User: The target is an ankyrin repeat domain-containing protein from Bacillota, possibly a single domain of it: MDHSTQQLIDKFKRNPAIAQSLLQSGDGQRLMQMLTSQDGGAALNHAAKNAAAGNTKELATMLSNLMKSPEGMAIMNRINDNAKK

The starting binder is a nanobody: QVQLVETGGGLVQAGGSLRLSCVASGGTFSDYVFGWFRQAPGKERDFVAGIDVSGSSTYYQDSVKGRFTISRDNAKNTVYLQMNSLKPEDTAVYYCKAVEVRRGRGDPLFAVWGRGTLVTVSS

Here is the predicted structure of the unmutated complex.
């Protein structure tokens, strides 16, 4: 598993204000569109339910798979940079 | 297993052009998505441009759109970054990144970075 994505998820859990700010941003909205475009959000919804139960592996894998596309590389890089602030 | 070597960096005056190359070895080149990133002194490593496995889908940071072009030549196992209309703010170490695209679900991400090549743009 990609440790940088898991570290990002852990940071959002510890600081929900950062996650909320992300979801209101253009990058966050595009991220959500990319995560939901192929199946209407079914996989994301399943991953979110598992994360609420304490198992974030599926969500981390979904975010890591975004790096398999040029736009996903860009978005995840910006999100990681902003989360460090 | 895949190894990346960037070349083509150097000193150039503002308004000039450079072409960076990233030669990949030790893997199946067509299985990788590639990106160029750059790190200016004192800053984080930032995305510049990316290209998918087929070469048909590209994506650019807003500040380089229209000036930089990413391309790939699968026969030469090489990814290029053509940089035109260079500005002093383009000064950075430029890194190539490769991400393996696997067909199985849940497979771990495999990614590798090159060593970097320095681009200095003087005013």
């Amino acid at each position: 598993m990609d440790h940088s994505t898991q570290q990002l998820i852990d940071k959002f859990k510890r600081n929900p204000a950062i996650a909320q700010s992300l979801l209101q941003s253009g990058d966050g909205q595009r991220l959500m569109q990319m995560l939901t475009s192929q199946d209407g959000g079914a996989a994301l919804n399943h991953a979110a339910k598992n994360a609420a139960a304490g198992n974030t592996k599926e969500l981390a894998t979904m975010l890591s798979n975004l790096m398999k596309s040029p736009e996903g590389m860009a978005i995840m890089n910006r999100i990681n940079d902003n989360a460090k602030k | 297993q895949v190894q990346l070597v960037e070349t083509g960096g150097g000193l150039v005056q503002a308004g000039g052009s450079l072409r960076l190359s990233c030669v990949a070895s030790g893997g199946t080149f067509s299985d990788y998505v590639f990106g160029w990133f750059r790190q200016a002194p004192g800053k984080e490593r930032d995305f510049v441009a990316g290209i998918d496995v087929s070469g048909s889908s590209t994506y650019y940071q807003d500040s380089v759109k229209g000036r930089f072009t990413i391309s790939r030549d699968n026969a030469k196992n090489t990814v290029y970054l053509q940089m035109n209309s260079l500005k002093p703010e383009d000064t950075a170490v430029y890194y190539c990144k490769a991400v393996e695209v696997r067909r199985g679900r849940g497979d771990p991400l495999f990614a590798v970075w090159g060593r970097g090549t320095l681009v200095t743009v003087s005013s």

Where do they meet?

Model: Mostly along target residues S64 to K84, a largely helical stretch. Binder V33, F37, F47 and V99 surround target M73, while binder D52 and Y59 rest against target P70. The nanobody's framework also reaches target N77, D81 and K84. Numbering is sequential along each chain, not an antibody scheme. All structures and binding effects here, however plausible, are computed rather than measured.

User: Binder R105, in CDR3, has no stable target contact. What's the predicted effect of R105->E on binding?

Model: Positive. E105 lies against target T5 and S64, and the backbone of binder R103 gains a hydrogen bond to target K68. Binder E44 and L109 lose their packing against target K84 and D2, respectively. Glutamate may suit a loop near a target lysine better than arginine does. This variant becomes the parent sequence.

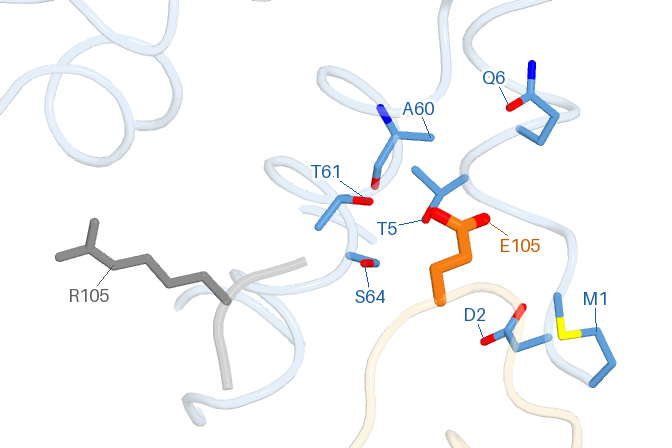
R105->E near target T5, Q6 and S64, with the old binder overlaid on the new pose, the old side chain gray, the new one orange and target residues blue. The close-ups each come from a single predicted structure, whose polar contacts are dashed; some don't hold up in repeat predictions, and the text doesn't count them.

User: Is R103->L, at the CDR3 residue whose backbone now bonds to target K68, expected to enhance or reduce affinity?

Model: It is expected to reduce it. Leucine finds no lasting contact, and the binder sits differently. Arginine may help organise this acidic loop in a way leucine cannot.

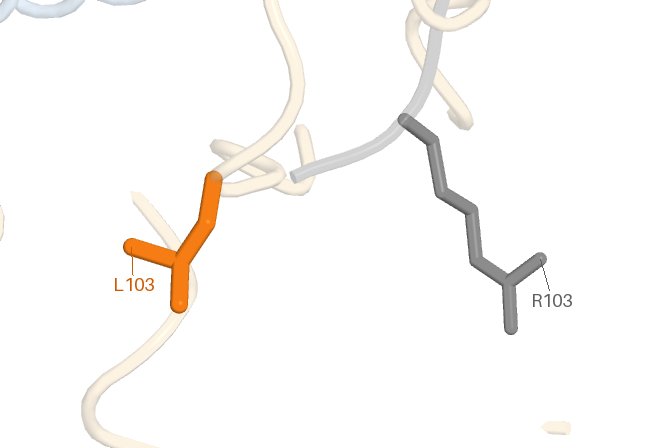
R103->L, with the old binder overlaid on the new pose.

User: Binder V99, in CDR3, touches target K68 and M73. Characterise the predicted outcome of V99->A.

Model: Greatly impaired binding. No reliable pose emerges, so the new contacts are unknown. Alanine probably leaves a gap in the hydrophobic packing around target M73.

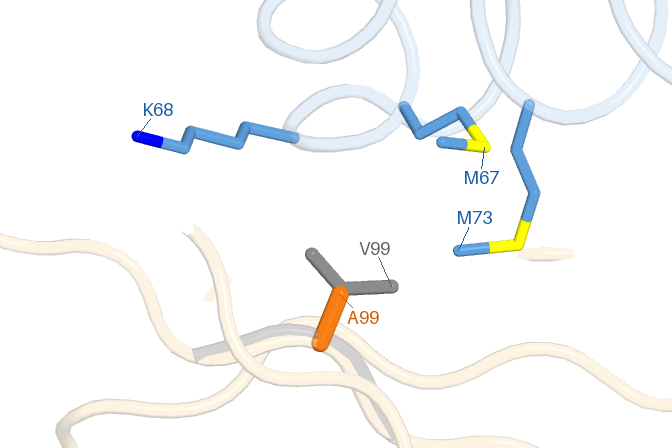
V99->A, placed on the earlier pose beside target M67, K68 and M73.

User: Binder V33, in CDR1, lies against target K68, S69 and M73. What's the modelled effect of V33->N?

Model: Strongly negative. Asparagine hydrogen-bonds to the backbone of target M67 and K68 and still touches K68, but leaves S69 and M73. Binder V99 trades target K68 for M67, and binder R103 loses its backbone bond. The new polar bonds apparently cannot replace valine's nonpolar fit.

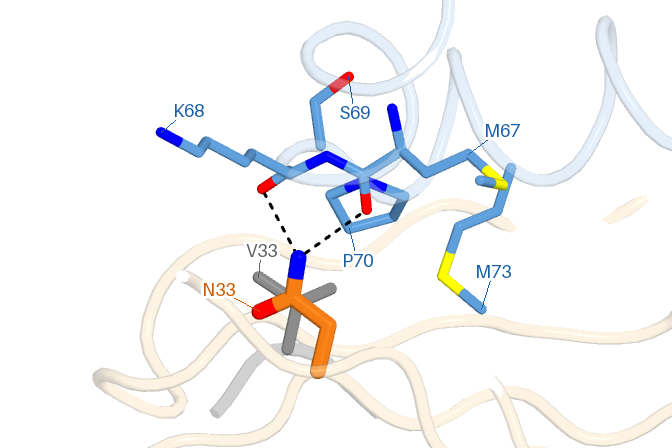
V33->N among target M67, K68, S69 and M73.

User: Binder Y59, in CDR2, covers target P70, E71 and A74. Is Y59->K expected to be affinity-enhancing or affinity-reducing?

Model: Expected to be reducing. Lysine keeps target P70 and E71 but misses A74, and binder F37 loses target M73. Any attraction to target E71 seems insufficient to make up for the ring.

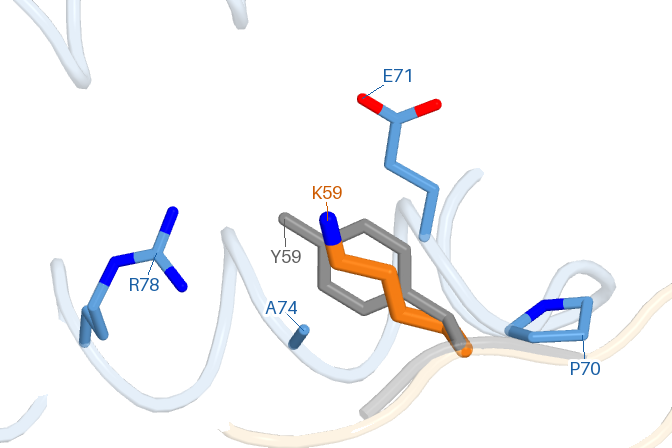
Y59->K beside target P70, E71, A74 and R78.

User: Characterise the computed outcome of Y59->E, which puts the opposite charge on that patch.

Model: Impaired binding. The same contacts with target A74 and M73 disappear. Binder E44 also stops packing against target D81, while binder V99 gains target M67. Since both charges fare worse, tyrosine's broad ring is probably what matters.

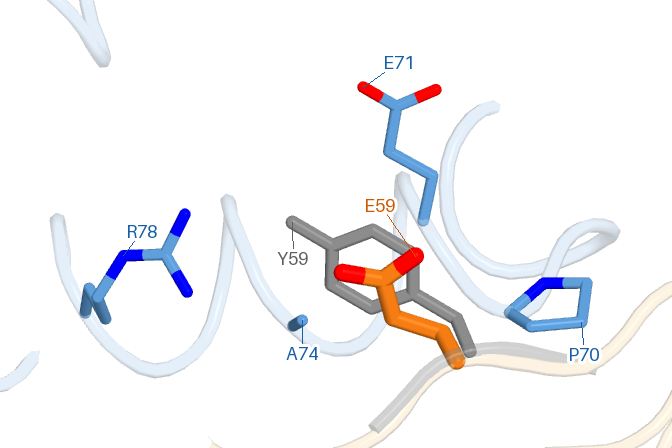
Y59->E beside target P70, E71, A74 and R78.

User: Binder G106, in CDR3, only grazes target M1. What's the predicted effect of G106->P?

Model: Strongly negative. The binder cannot be placed with confidence. Proline restricts the backbone and may forbid a loop shape that glycine allows.

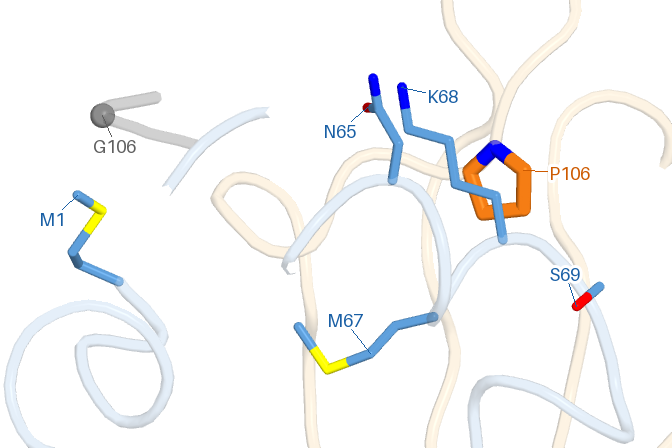
G106->P, placed on the earlier pose near target M1, N65 and K68.

User: Binder G35, in CDR1, brushes target M73. Should G35->S raise or lower predicted affinity?

Model: It should lower it sharply. The binder adopts another pose, with serine against target P70. There may be no room for even a small side chain in the original arrangement.

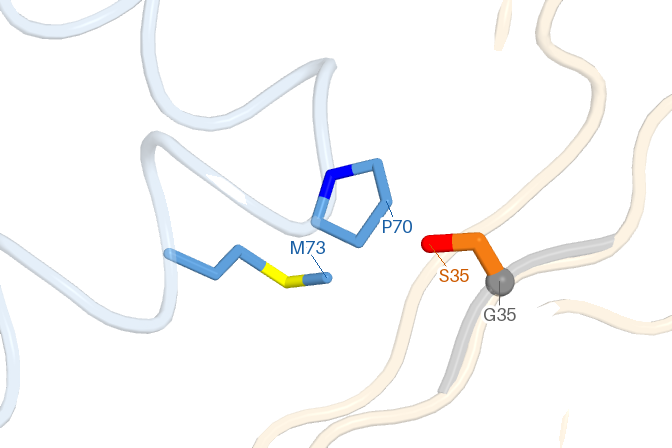
G35->S near target P70 and M73, with the old binder overlaid on the new pose.

User: Binder D107, in CDR3, has marginal contact with target M1. Characterise the modelled outcome of D107->E.

Model: Greatly impaired binding. Glutamate holds no target contact, and binder R103 loses its bond to target K68, although binder L109 regains target D2. The charge is the same, so the extra length may be disturbing the loop.

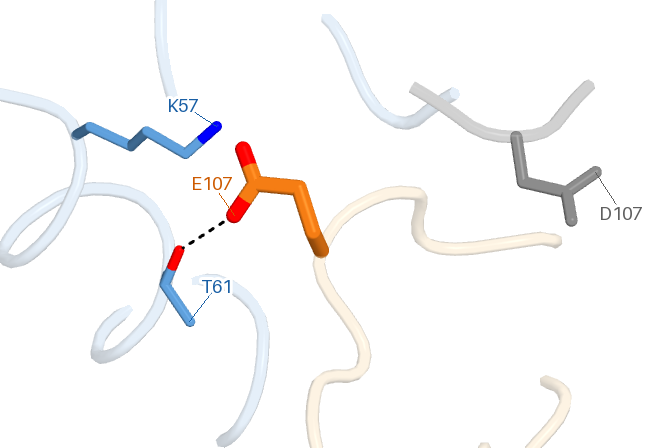
D107->E near target K57 and T61, with the old binder overlaid on the new pose.

User: Binder R103 bonds to target K68 through its backbone. What's the computed effect of R103->Q?

Model: Negative. Glutamine, like leucine, makes no persistent contact. Polarity alone does not appear to replace arginine.

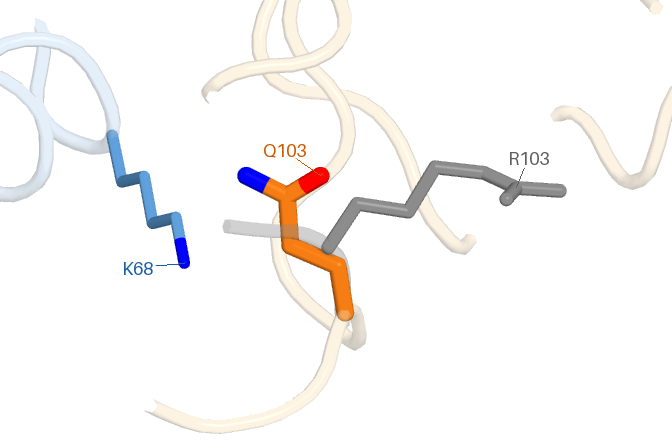
R103->Q beside target K68.

User: Binder P108, in CDR3, just reaches target M1. Is P108->A expected to enhance or reduce affinity?

Model: Expected to reduce it. Alanine has no stable contact, the pose shifts, and binder F37 loses target M73. Proline's rigidity may help set the loop's shape.

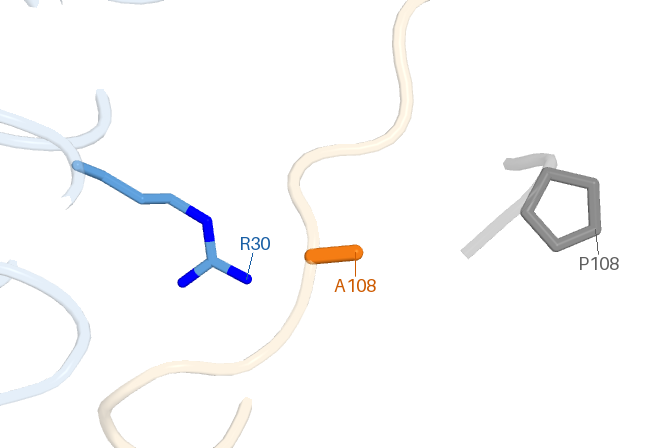
P108->A near target R30, with the old binder overlaid on the new pose.

User: Binder F34, in CDR1, scarcely meets target M73. Characterise the predicted outcome of F34->Y.

Model: Impaired binding. That faint contact persists, but binder R103 loses its bond to target K68. This position usually faces the nanobody's core, where an added hydroxyl could unsettle nearby loops.

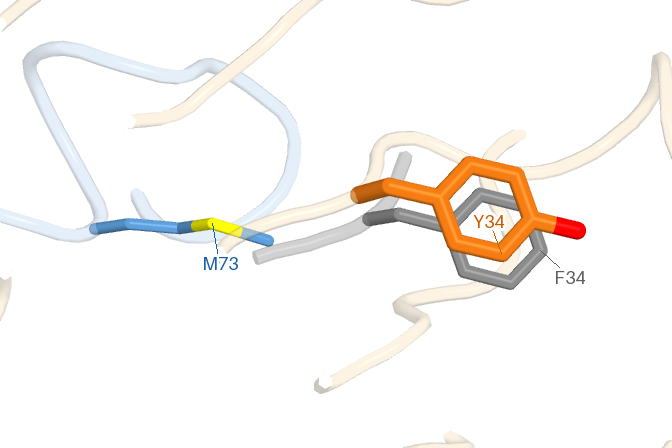
F34->Y near target M73.

User: What's the modelled effect of F34->L, at that same light contact?

Model: Negative. Leucine also grazes target M73, and binder R103 again loses its bond. Both mutations suggest that phenylalanine's particular shape supports the interface indirectly.

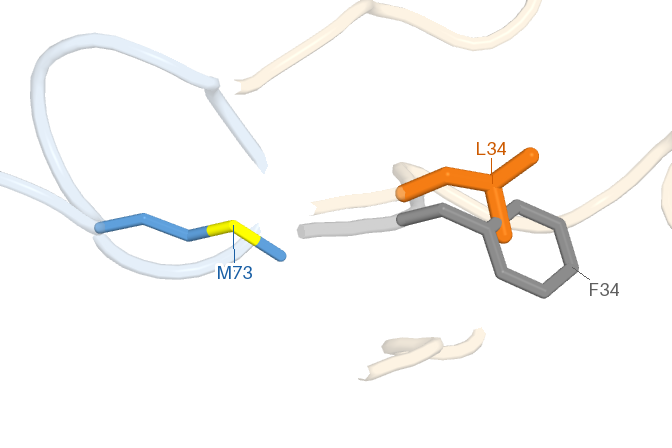
F34->L near target M73.

User: In the parent sequence, CDR3 residue V101 rests against target K68 and bonds to it through the binder backbone. Is V101->A expected to enhance or reduce affinity?

Model: Expected to do neither. Alanine loses the packing but keeps the hydrogen bond, suggesting that the backbone matters more here. The parent sequence retains valine.

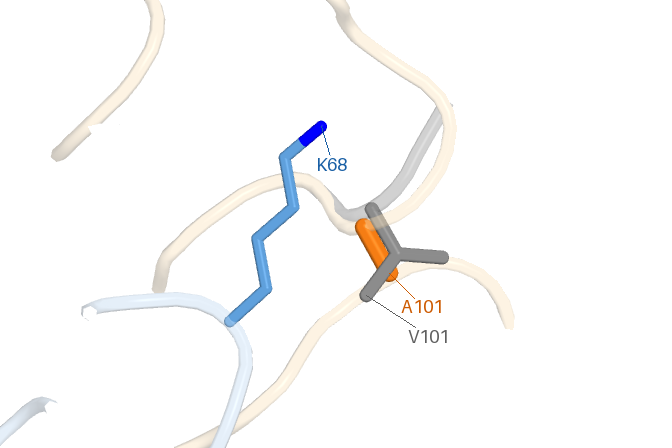
V101->A beside target K68.

User: Binder D52, in CDR2, sits against target P70. Characterise the computed outcome of D52->G.

Model: Greatly impaired binding. Glycine makes no lasting contact, and the binder docks differently. Removing the side chain may both uncover target P70 and loosen CDR2.

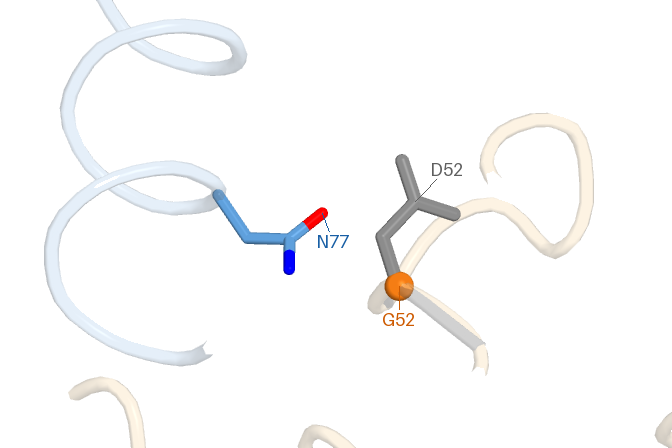
D52->G near target N77, with the old binder overlaid on the new pose.

User: Binder E100, in CDR3, only skims target K68. What's the predicted effect of E100->D?

Model: Positive. Aspartate touches target K68 just as lightly, so the contacts do not explain the gain. The mutation joins R105->E in the parent sequence.

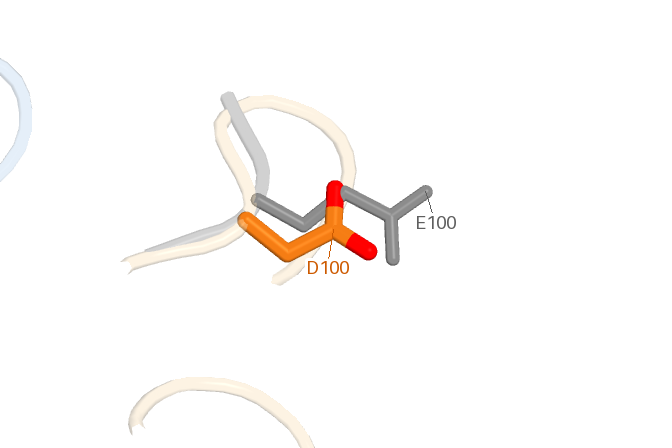
E100->D in close-up.

User: Binder R103 still has its backbone bond to target K68. Is R103->E expected to enhance or reduce affinity?

Model: Expected to reduce it. Glutamate keeps the bond, so that contact alone cannot explain the preference for arginine. Leucine, glutamine and glutamate all remove a positive charge that may stabilise the acidic CDR3.

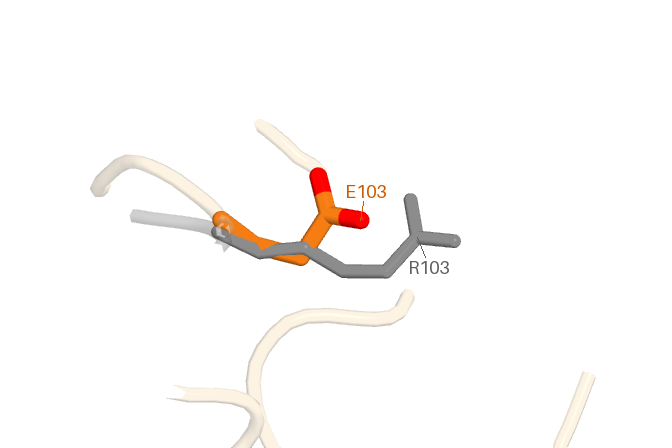
R103->E in close-up.

User: Which variant is best overall?

Model: The one carrying E100->D/R105->E. It is predicted to bind far better than the starting design, with moderate confidence in the modelled interface. Its sequence is: QVQLVETGGGLVQAGGSLRLSCVASGGTFSDYVFGWFRQAPGKERDFVAGIDVSGSSTYYQDSVKGRFTISRDNAKNTVYLQMNSLKPEDTAVYYCKAVDVRRGEGDPLFAVWGRGTLVTVSS

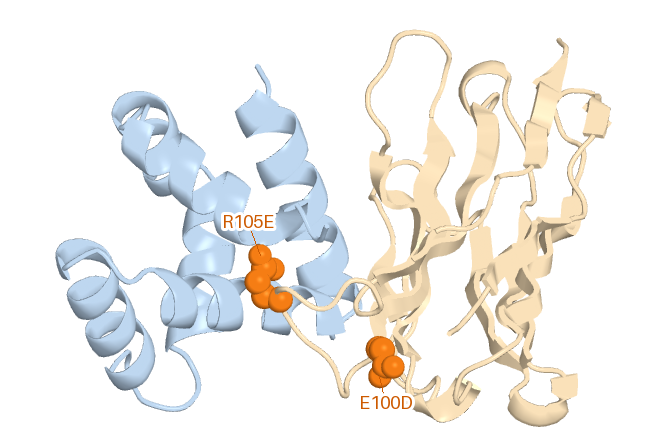
The final complex, with the target pale blue, the binder pale orange and the side chains of E100->D/R105->E as orange spheres.

User: What does this target want from a binder?

Model: The predictions favor a nonpolar cluster around target M73, with valines at binder positions 33 and 99, flanked by binder D52 on target P70 and the ring of binder Y59 across target P70, E71 and A74. In the final model, binder F37 and F47 complete the cluster and binder F110 covers target S64, M67 and K68, though no variant tests these phenylalanines.

In CDR3, they favor aspartate at 100, arginine at 103 and glutamate at 105, which in the final model hydrogen-bonds to target T5 and the backbone of target Q6. The binder backbone at 101 and 103 holds target K68, and position 101 tolerates alanine.

They disfavor shrinking binder V99 or D52, making V33 polar, or swapping Y59 for a charged residue. They also favor keeping binder F34, G35, G106, D107 and P108, which hardly touch the target but probably shape the surface that does.